# Designing a minibinder against phosphopantetheine adenylyltransferase

A protein surface that mixes oily side chains, charged groups and an exposed strand edge poses a chemical problem: a binder must cover it without leaving buried polar atoms unpaired. Here the surface belongs to phosphopantetheine adenylyltransferase from Lentisphaerota, and the binder has 65 residues.

Target sequence: MKTVLYPGSFDPFTNGHRDLVARAGLLFDQVIVAVAVNSEKSPMFTLEERKELIEKSCADLPHVKVVAFRGLVVDAIEKYNAQAVLRGLRAFSDFEYELQMALMNRSLRRECETIFMMPTLENSYVASRLVKEVAALKGNYRQYVPEVVAEAIEAKLAERRGGND

Starting binder: SKMTIKEAKAEVKEIFEEFENNGVDGDDDILIARPDGSFQIFRRPPGFSSPEELIEEVKKLIEEF

Modelled complex:
């Protein structure tokens, strides 16, 4: 069984993330979407909300397992016996950053490959931060995320406006 | 087919230029950073005649992981 680890904050999970997860199933028997536990920034969704949204978004993808991880990506690679790390590239500028991350992981664990996949035209150019910015400006964020995620964003924004936070 | 980091950067830049300028979808393209510091790239145009052929070649490499 060949397993790839897909680490990230996924706040929120986007159509670009789901596209990579689905396409990775063509190469690997299992894709482990590993949600980072520790974050010093203010996430839109709690860890449990992010896990649930990813699970629902990928319910039709039998090769997907969602886990939480703390600490270094290389430790999660070992824990879940992954053969590689999956990263998506949205633009050439992403590659230079992602390359530094891949080299760092290699220096910590020499036996790990990094798989880079390019976006589809339909799912390109959308980072989670941009989704949050569009949502905050009352723009059309729904086109960038799975429907269940779009509904969760709407509910979160309604809570903030109504003082339900 | 292994390449250096400089060669890999040039290939990735070309992929994004084709994507941005000509609307050529690069969604079949796969780049692999190897533990020895080298890179391998699998590109549908000009390298493979079908997505299935590209996927099978990448899977052969993954068996070595």

The binder's first strand pairs with target Thr114 and Phe116. Its first helix lies against target Phe92 and Phe95, and its second against target Leu27. All structures and effects are computed, not measured, with each outcome resting on a prediction of interface quality.

Each mutant is made from, and compared with, the running best, initially the starting binder. Swapped residues always belong to the binder.

## 1. Position 37

Problem: What does asparagine in place of Gly37 do?

Solution: Predicted binding is essentially unchanged, and the swap is not kept. This second-strand glycine only grazes target Arg106. Asparagine also brushes target Leu103 but makes no substantial contact.

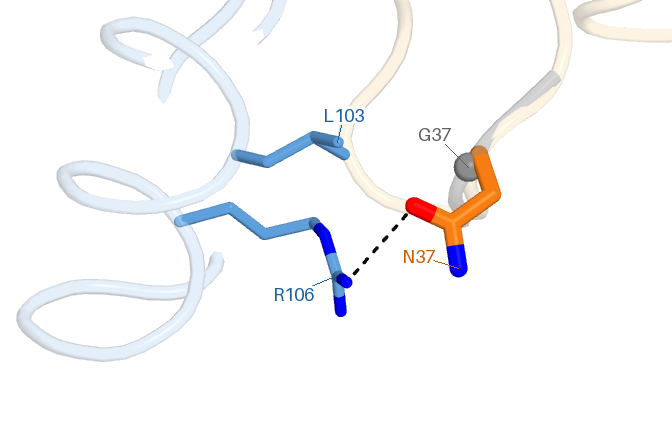
Asparagine (orange) in place of Gly37 (gray), with target Leu103 and Arg106 (blue). Each close-up shows one of several predicted models, with close polar atoms joined by dashes; the text counts only contacts that most of the models share.

## 2. Positions 32 and 33

Problem: How do histidines in place of Ile32 and Ala33 fare?

Solution: The mutant underperforms in silico. On the first strand, His32 adds a hydrogen bond to target Glu113, while His33 keeps its backbone pairing and reaches target Ala102, Leu103 and Arg106. However, binder Arg34 loses its salt bridge to Glu113, and both binder helices lose some packing. The new rings may shift the fit, though their effects cannot be separated.

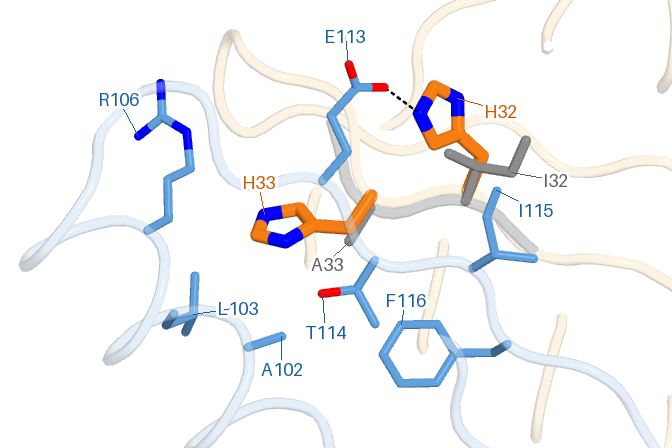
Histidines in place of Ile32 and Ala33, with target Arg106, Glu113 and Thr114.

## 3. Positions 15, 25, 34 and 65

Problem: What follows from threonine in place of Ile15, tyrosine in place of Asp25, isoleucine in place of Arg34 and alanine in place of Phe65?

Solution: The calculation strongly disfavors this mutant and cannot place it reliably. The original residues meet target Met118, Leu121, Glu113 and Ile115, respectively. Giving up a salt bridge and hydrophobic bulk together plausibly explains the result.

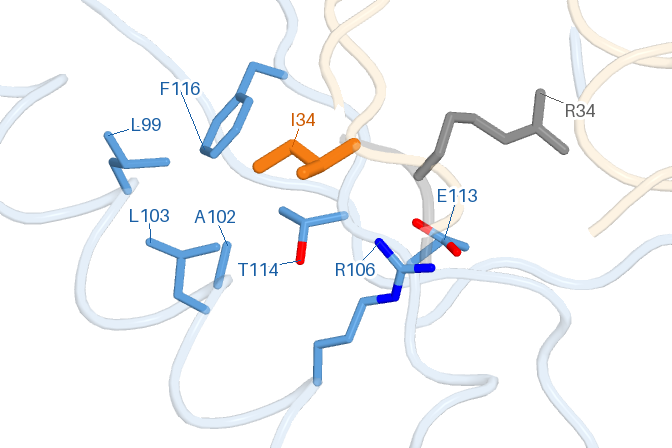
Isoleucine in place of Arg34, with target Arg106, Glu113 and Thr114.

## 4. Position 65

Problem: What is the effect of tyrosine in place of Phe65?

Solution: It is predicted to impair binding. The terminal phenylalanine rests against target Gln83, Ala84, Glu113 and Ile115. Tyrosine hydrogen-bonds to Glu113 but leaves Ala84 and Ile115. The new bond may not repay the cost of taking a hydroxyl out of water.

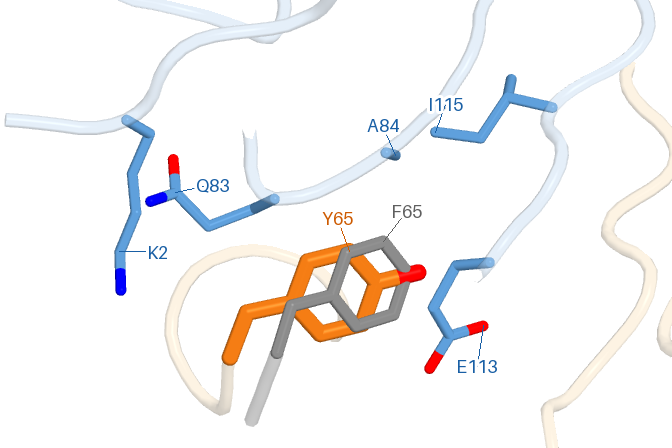
Tyrosine in place of Phe65, with target Gln83, Ala84, Glu113 and Ile115.

## 5. Positions 5, 16, 34 and 63

Problem: What happens with valine in place of Ile5, aspartate in place of Phe16, glutamate in place of Arg34 and methionine in place of Glu63?

Solution: By the model, this mutant is far less likely to bind, and its placement is uncertain. Phe16, on the first helix, had covered a broad patch including target Leu89, Phe92 and Met118. Aspartate would bring charge to that oily surface, and Glu34 would face the like-charged target Glu113. Either could contribute, but neither is tested alone.

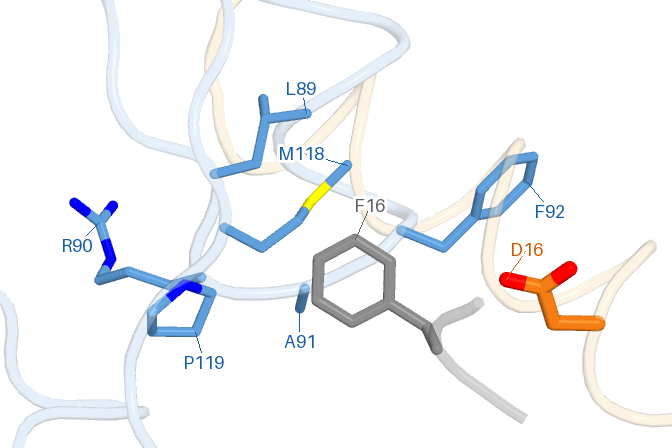
Aspartate in place of Phe16, laid onto the earlier design's pose, with target Leu89, Phe92 and Met118.

## 6. Positions 19 and 59

Problem: How do histidine in place of Phe19 and arginine in place of Lys59 fare?

Solution: The mutant comes out about level in the prediction and is set aside. On the first helix, His19 keeps target Leu121 but lets go of Ser124 and Tyr125. On the second, Arg59 stays against target Leu27 and hydrogen-bonds to the backbone of target Leu26. Loss and gain may cancel, or both may be minor.

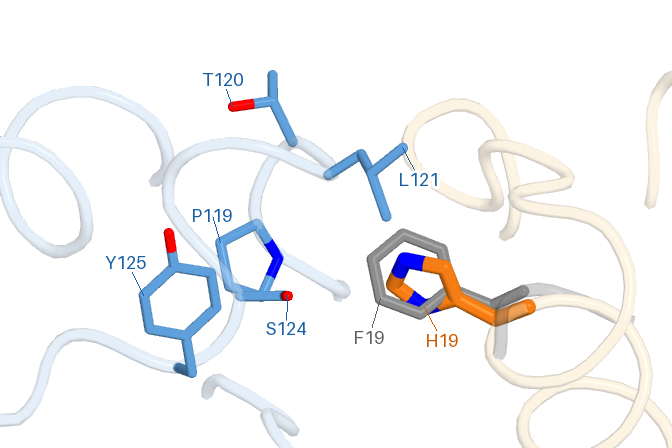
Histidine in place of Phe19, with target Leu121, Ser124 and Tyr125.

## 7. Positions 5, 30, 32 and 65

Problem: What comes of tyrosine in place of Ile5, leucine in place of Ile30, threonine in place of Ile32 and lysine in place of Phe65?

Solution: The mutant falls far behind in the prediction. Tyr5 and Lys65 gain hydrogen bonds to target Glu96 and the Gln83 backbone, and Leu30 extends to target Ile115 and Met117. Yet positions 32 and 65 no longer sit firmly on Ile115, and binder Ile62 leaves target Lys2 and Leu27. The additions apparently cannot replace the original packing.

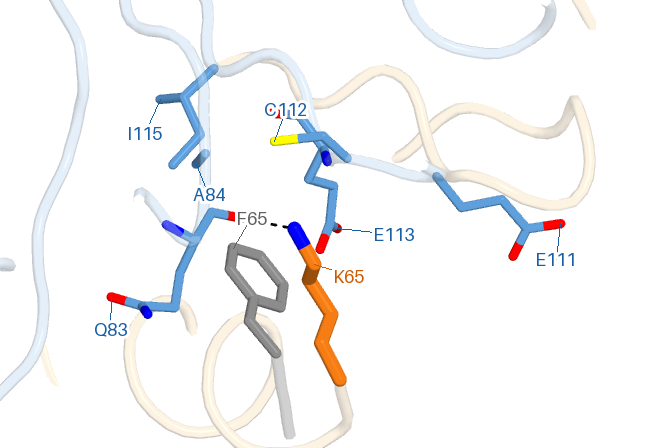
Lysine in place of Phe65, with target Gln83, Glu113 and Ile115.

## 8. Positions 34 and 65

Problem: What about glycine in place of Arg34 with tyrosine in place of Phe65?

Solution: The calculation disfavors the pair. Glycine removes the salt bridge to target Glu113, while tyrosine again trades target Ala84 and Ile115 for a hydrogen bond. Since tyrosine underperforms alone, the salt bridge's worth remains unclear.

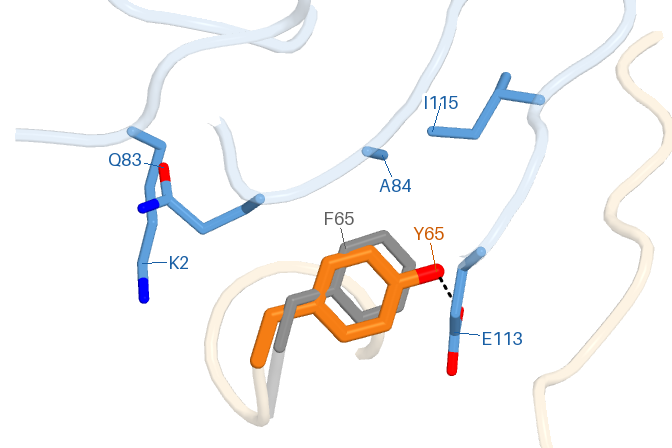
Tyrosine in place of Phe65, with target Ala84, Glu113 and Ile115.

## 9. Position 33

Problem: What does isoleucine in place of Ala33 do?

Solution: Binding becomes less likely, by the model. The backbone bond to target Thr114 survives, and the side chain now meets target Phe116. Elsewhere, binder Ile5 and Ile30 lose target Leu99 and Leu27, suggesting that extra bulk here displaces other parts of the binder.

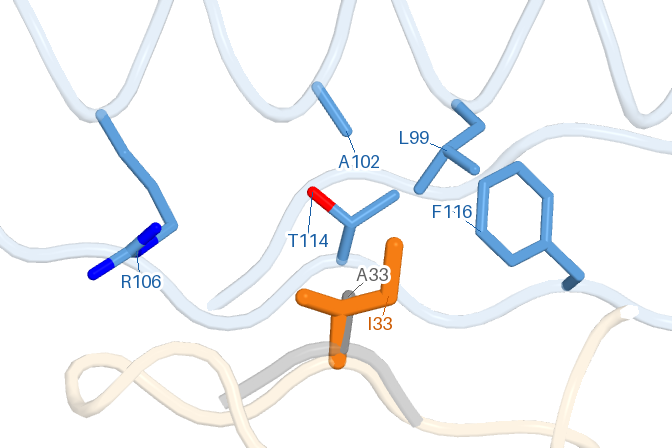
Isoleucine in place of Ala33, with target Leu99, Thr114 and Phe116.

## 10. Position 12

Problem: How does serine in place of Val12 fare?

Solution: It is predicted to impair binding severely. Valine, on the first helix, touches both target Phe92 and Phe95. Serine retains only Phe95, and binder Ile15 loses target Met118. A small polar group is probably poor cover for these aromatic rings.

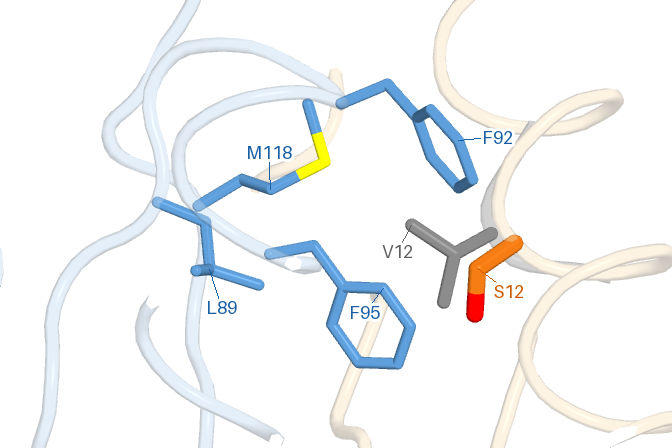
Serine in place of Val12, with target Phe92, Phe95 and Met118.

## 11. Positions 9 and 36

Problem: What happens with alanines in place of Lys9 and Asp36?

Solution: The mutant underperforms markedly in silico. Lys9, on the first helix, lies against target Phe95, presumably through its long hydrocarbon stem, whereas alanine hardly reaches it. Loop position 36 only skims target Arg106 either way. Packing on target Leu99, Ser124 and Glu113 also lessens. The contacts point toward position 9, but the swaps are not separated.

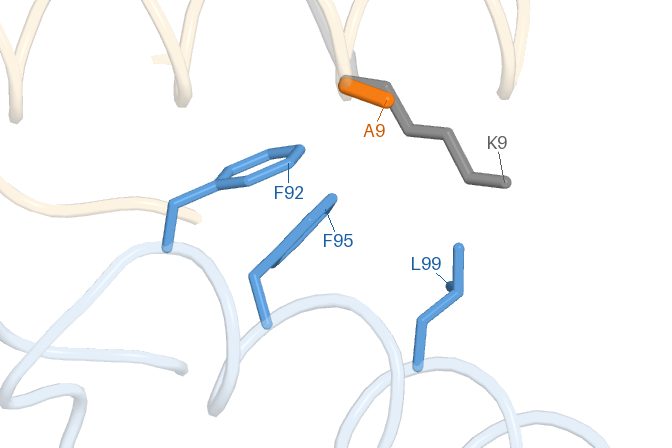
Alanine in place of Lys9, with target Phe92, Phe95 and Leu99.

## 12. Position 5

Problem: What is the effect of leucine in place of Ile5?

Solution: The calculation shows no clear preference, so isoleucine stays. Both similarly sized hydrophobic residues reach target Leu99 from the first helix. New contacts from binder Asp25 to target Thr120 and Leu121 bring no evident benefit.

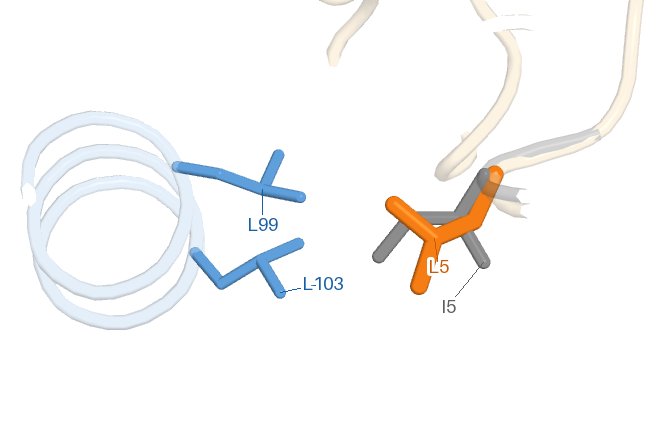
Leucine in place of Ile5, with target Leu99 and Leu103.

## 13. Positions 35 and 65

Problem: What follows from lysine in place of Pro35 and leucine in place of Phe65?

Solution: The pair is predicted to improve binding and becomes the running best. Position 35 exchanges a backbone hydrogen bond to target Arg106 for one to Glu113. Unlike proline, lysine has a backbone NH to donate, and its charge may suit target Glu111 and Glu113. Leu65 gives up target Ala84 and Ile115, as tyrosine does, but adds no polar group, and binder Ile62 now covers Ile115. Neither swap can take sole credit.

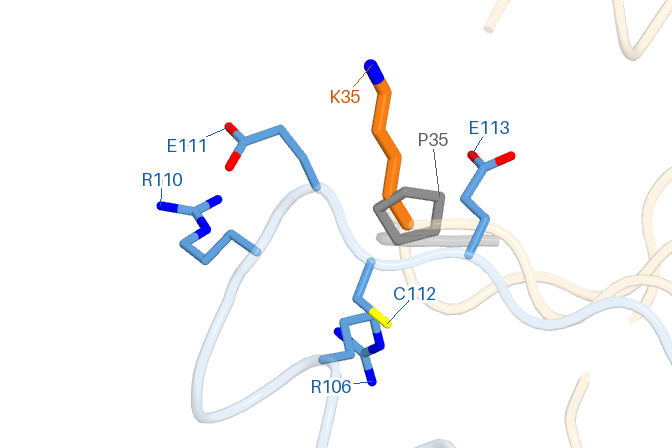
Lysine in place of Pro35, with target Arg106, Glu111 and Glu113.

## 14. Position 27

Problem: What does serine in place of Asp27 do?

Solution: It comes out ahead in the prediction and is carried forward. Either loop residue touches target Thr120 and hydrogen-bonds through its backbone to target Arg23, so the local contacts do not explain the gain. Binder Ile30 does recover target Leu27, which may help.

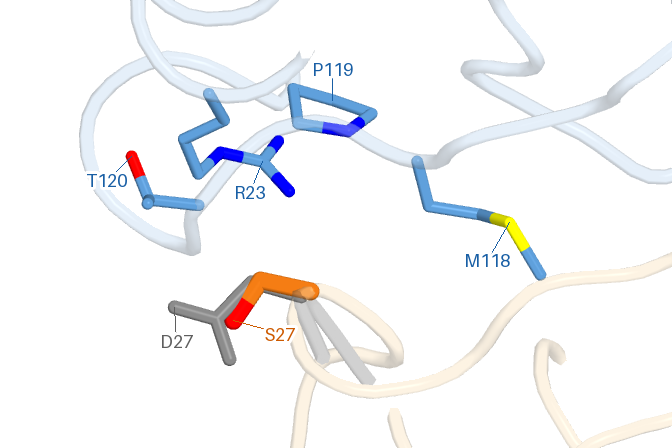
Serine in place of Asp27, with target Arg23 and Thr120.

## 15. Positions 25, 31, 33 and 35

Problem: What comes of glycine in place of Asp25, glutamine in place of Leu31, glycine in place of Ala33 and methionine in place of Lys35?

Solution: The mutant is heavily disfavored by the calculation. Gln31 keeps its backbone pairing but stops packing against target Phe95 and Phe116. Gly33 loses the bond to target Thr114, and Gly25 releases target Thr120 and Leu121. Met35 shifts toward target Ala102 and Arg106. A more flexible, less hydrophobic strand is one plausible cause.

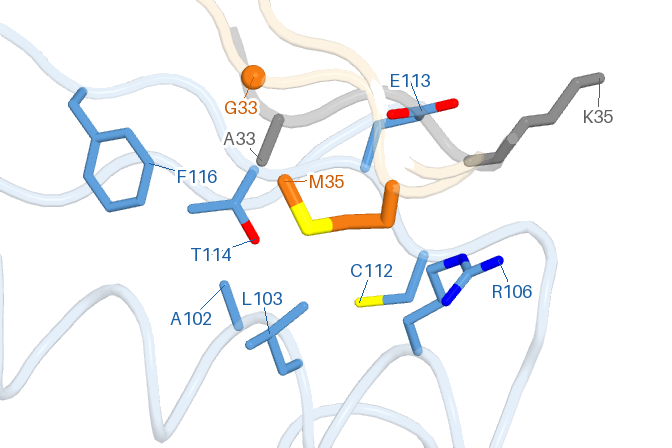
Methionine in place of Lys35 and glycine in place of Ala33, with target Arg106, Glu113 and Thr114.

## 16. Positions 24, 26, 31 and 65

Problem: What happens with lysine in place of Val24, leucine in place of Gly26, isoleucine in place of Leu31 and phenylalanine in place of Leu65?

Solution: The mutant outperforms the running best in silico, and all four swaps are kept. Binder Leu26 and Ile31 both settle against target Met118, with Ile31 keeping target Phe116 but leaving Phe95. Phe65 regains target Ala84 and Ile115, while Lys24 merely brushes target Leu121. Fuller hydrophobic cover probably helps, though the credit belongs to the set.

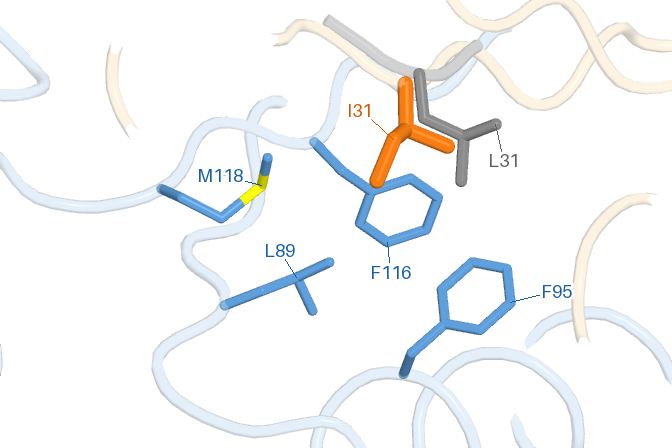
Isoleucine in place of Leu31, with target Phe95, Phe116 and Met118.

## 17. Positions 25, 27, 39 and 65

Problem: What about leucine in place of Asp25, tyrosine in place of Ser27, leucine in place of Phe39 and lysine in place of Phe65?

Solution: By the model, the mutant is much less likely to bind. Tyr27 and Leu39 preserve their positions' contacts, and Tyr27 adds target Leu121. Leu25, however, has no lasting contact, and Lys65 abandons the patch around target Ala84 and Ile115. Those two losses are plausible causes.

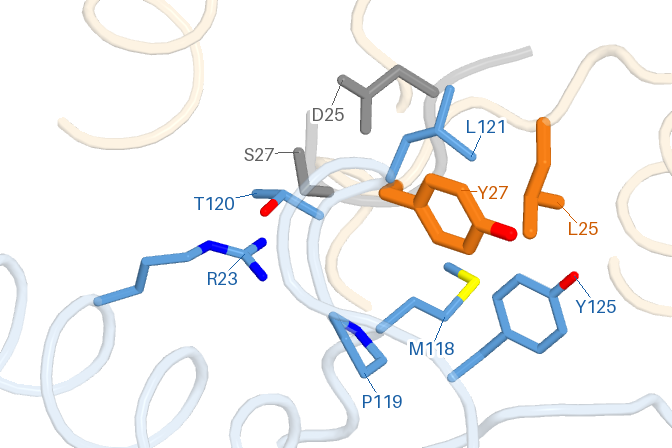
Tyrosine in place of Ser27 and leucine in place of Asp25, with target Arg23, Thr120 and Leu121.

## 18. Position 29

Problem: How does asparagine in place of Asp29 fare?

Solution: Predicted binding hardly moves, and aspartate stays. Both loop residues only graze target Met118, so the charge seems unimportant. Binder Leu26 gains target Pro119, while binder Ile30 loses target Leu27.

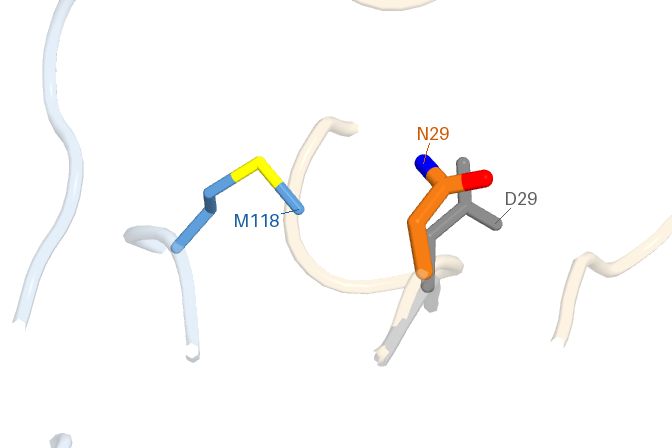
Asparagine in place of Asp29, with target Met118.

## What this target wants

The overall best is mutant 16, which comes out far ahead of the start in the prediction and has a confidently modelled interface. It carries Lys24, Leu26, Ser27, Ile31 and Lys35, with Phe65 restored.

Final binder: SKMTIKEAKAEVKEIFEEFENNGKDLSDDIIIARKDGSFQIFRRPPGFSSPEELIEEVKKLIEEF

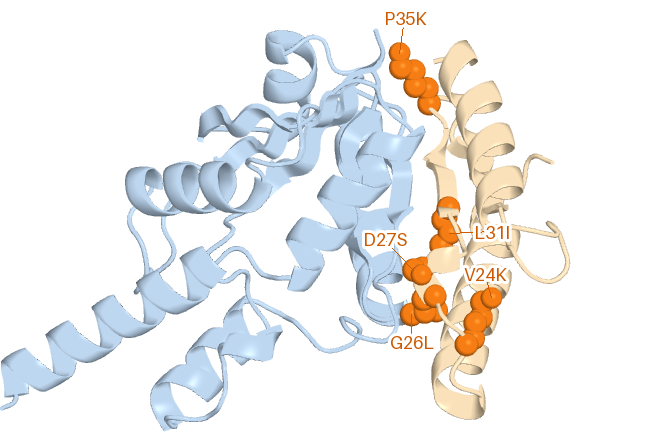
The final complex, with the target pale blue, the binder pale orange and side chains that differ from the start as orange spheres.

The predictions favor a paired strand surrounded by hydrophobic packing. Binder positions 31 and 33 bond to the backbone of target Phe116 and Thr114, with a branched hydrophobic residue at 31 and alanine at 33. On the binder's first helix, Val12, Phe16 and the long Lys9 cover the region around target Phe92 and Phe95. On its second, Ile55, Val58 and Ile62 cover target Leu27.

At the edges, the predictions favor serine at binder position 27 and, within combined swaps, leucine at 26 beside target Met118 and lysine at 35 beside the target's glutamates. Position 65 is nonpolar in every favored design.

The calculation disfavors serine at 12, extra bulk at 33 and tyrosine at 65, as well as combinations that put charge at 16 or 65, shorten Lys9 or remove Arg34. Extra hydrogen bonds are no dependable substitute for the packing they displace.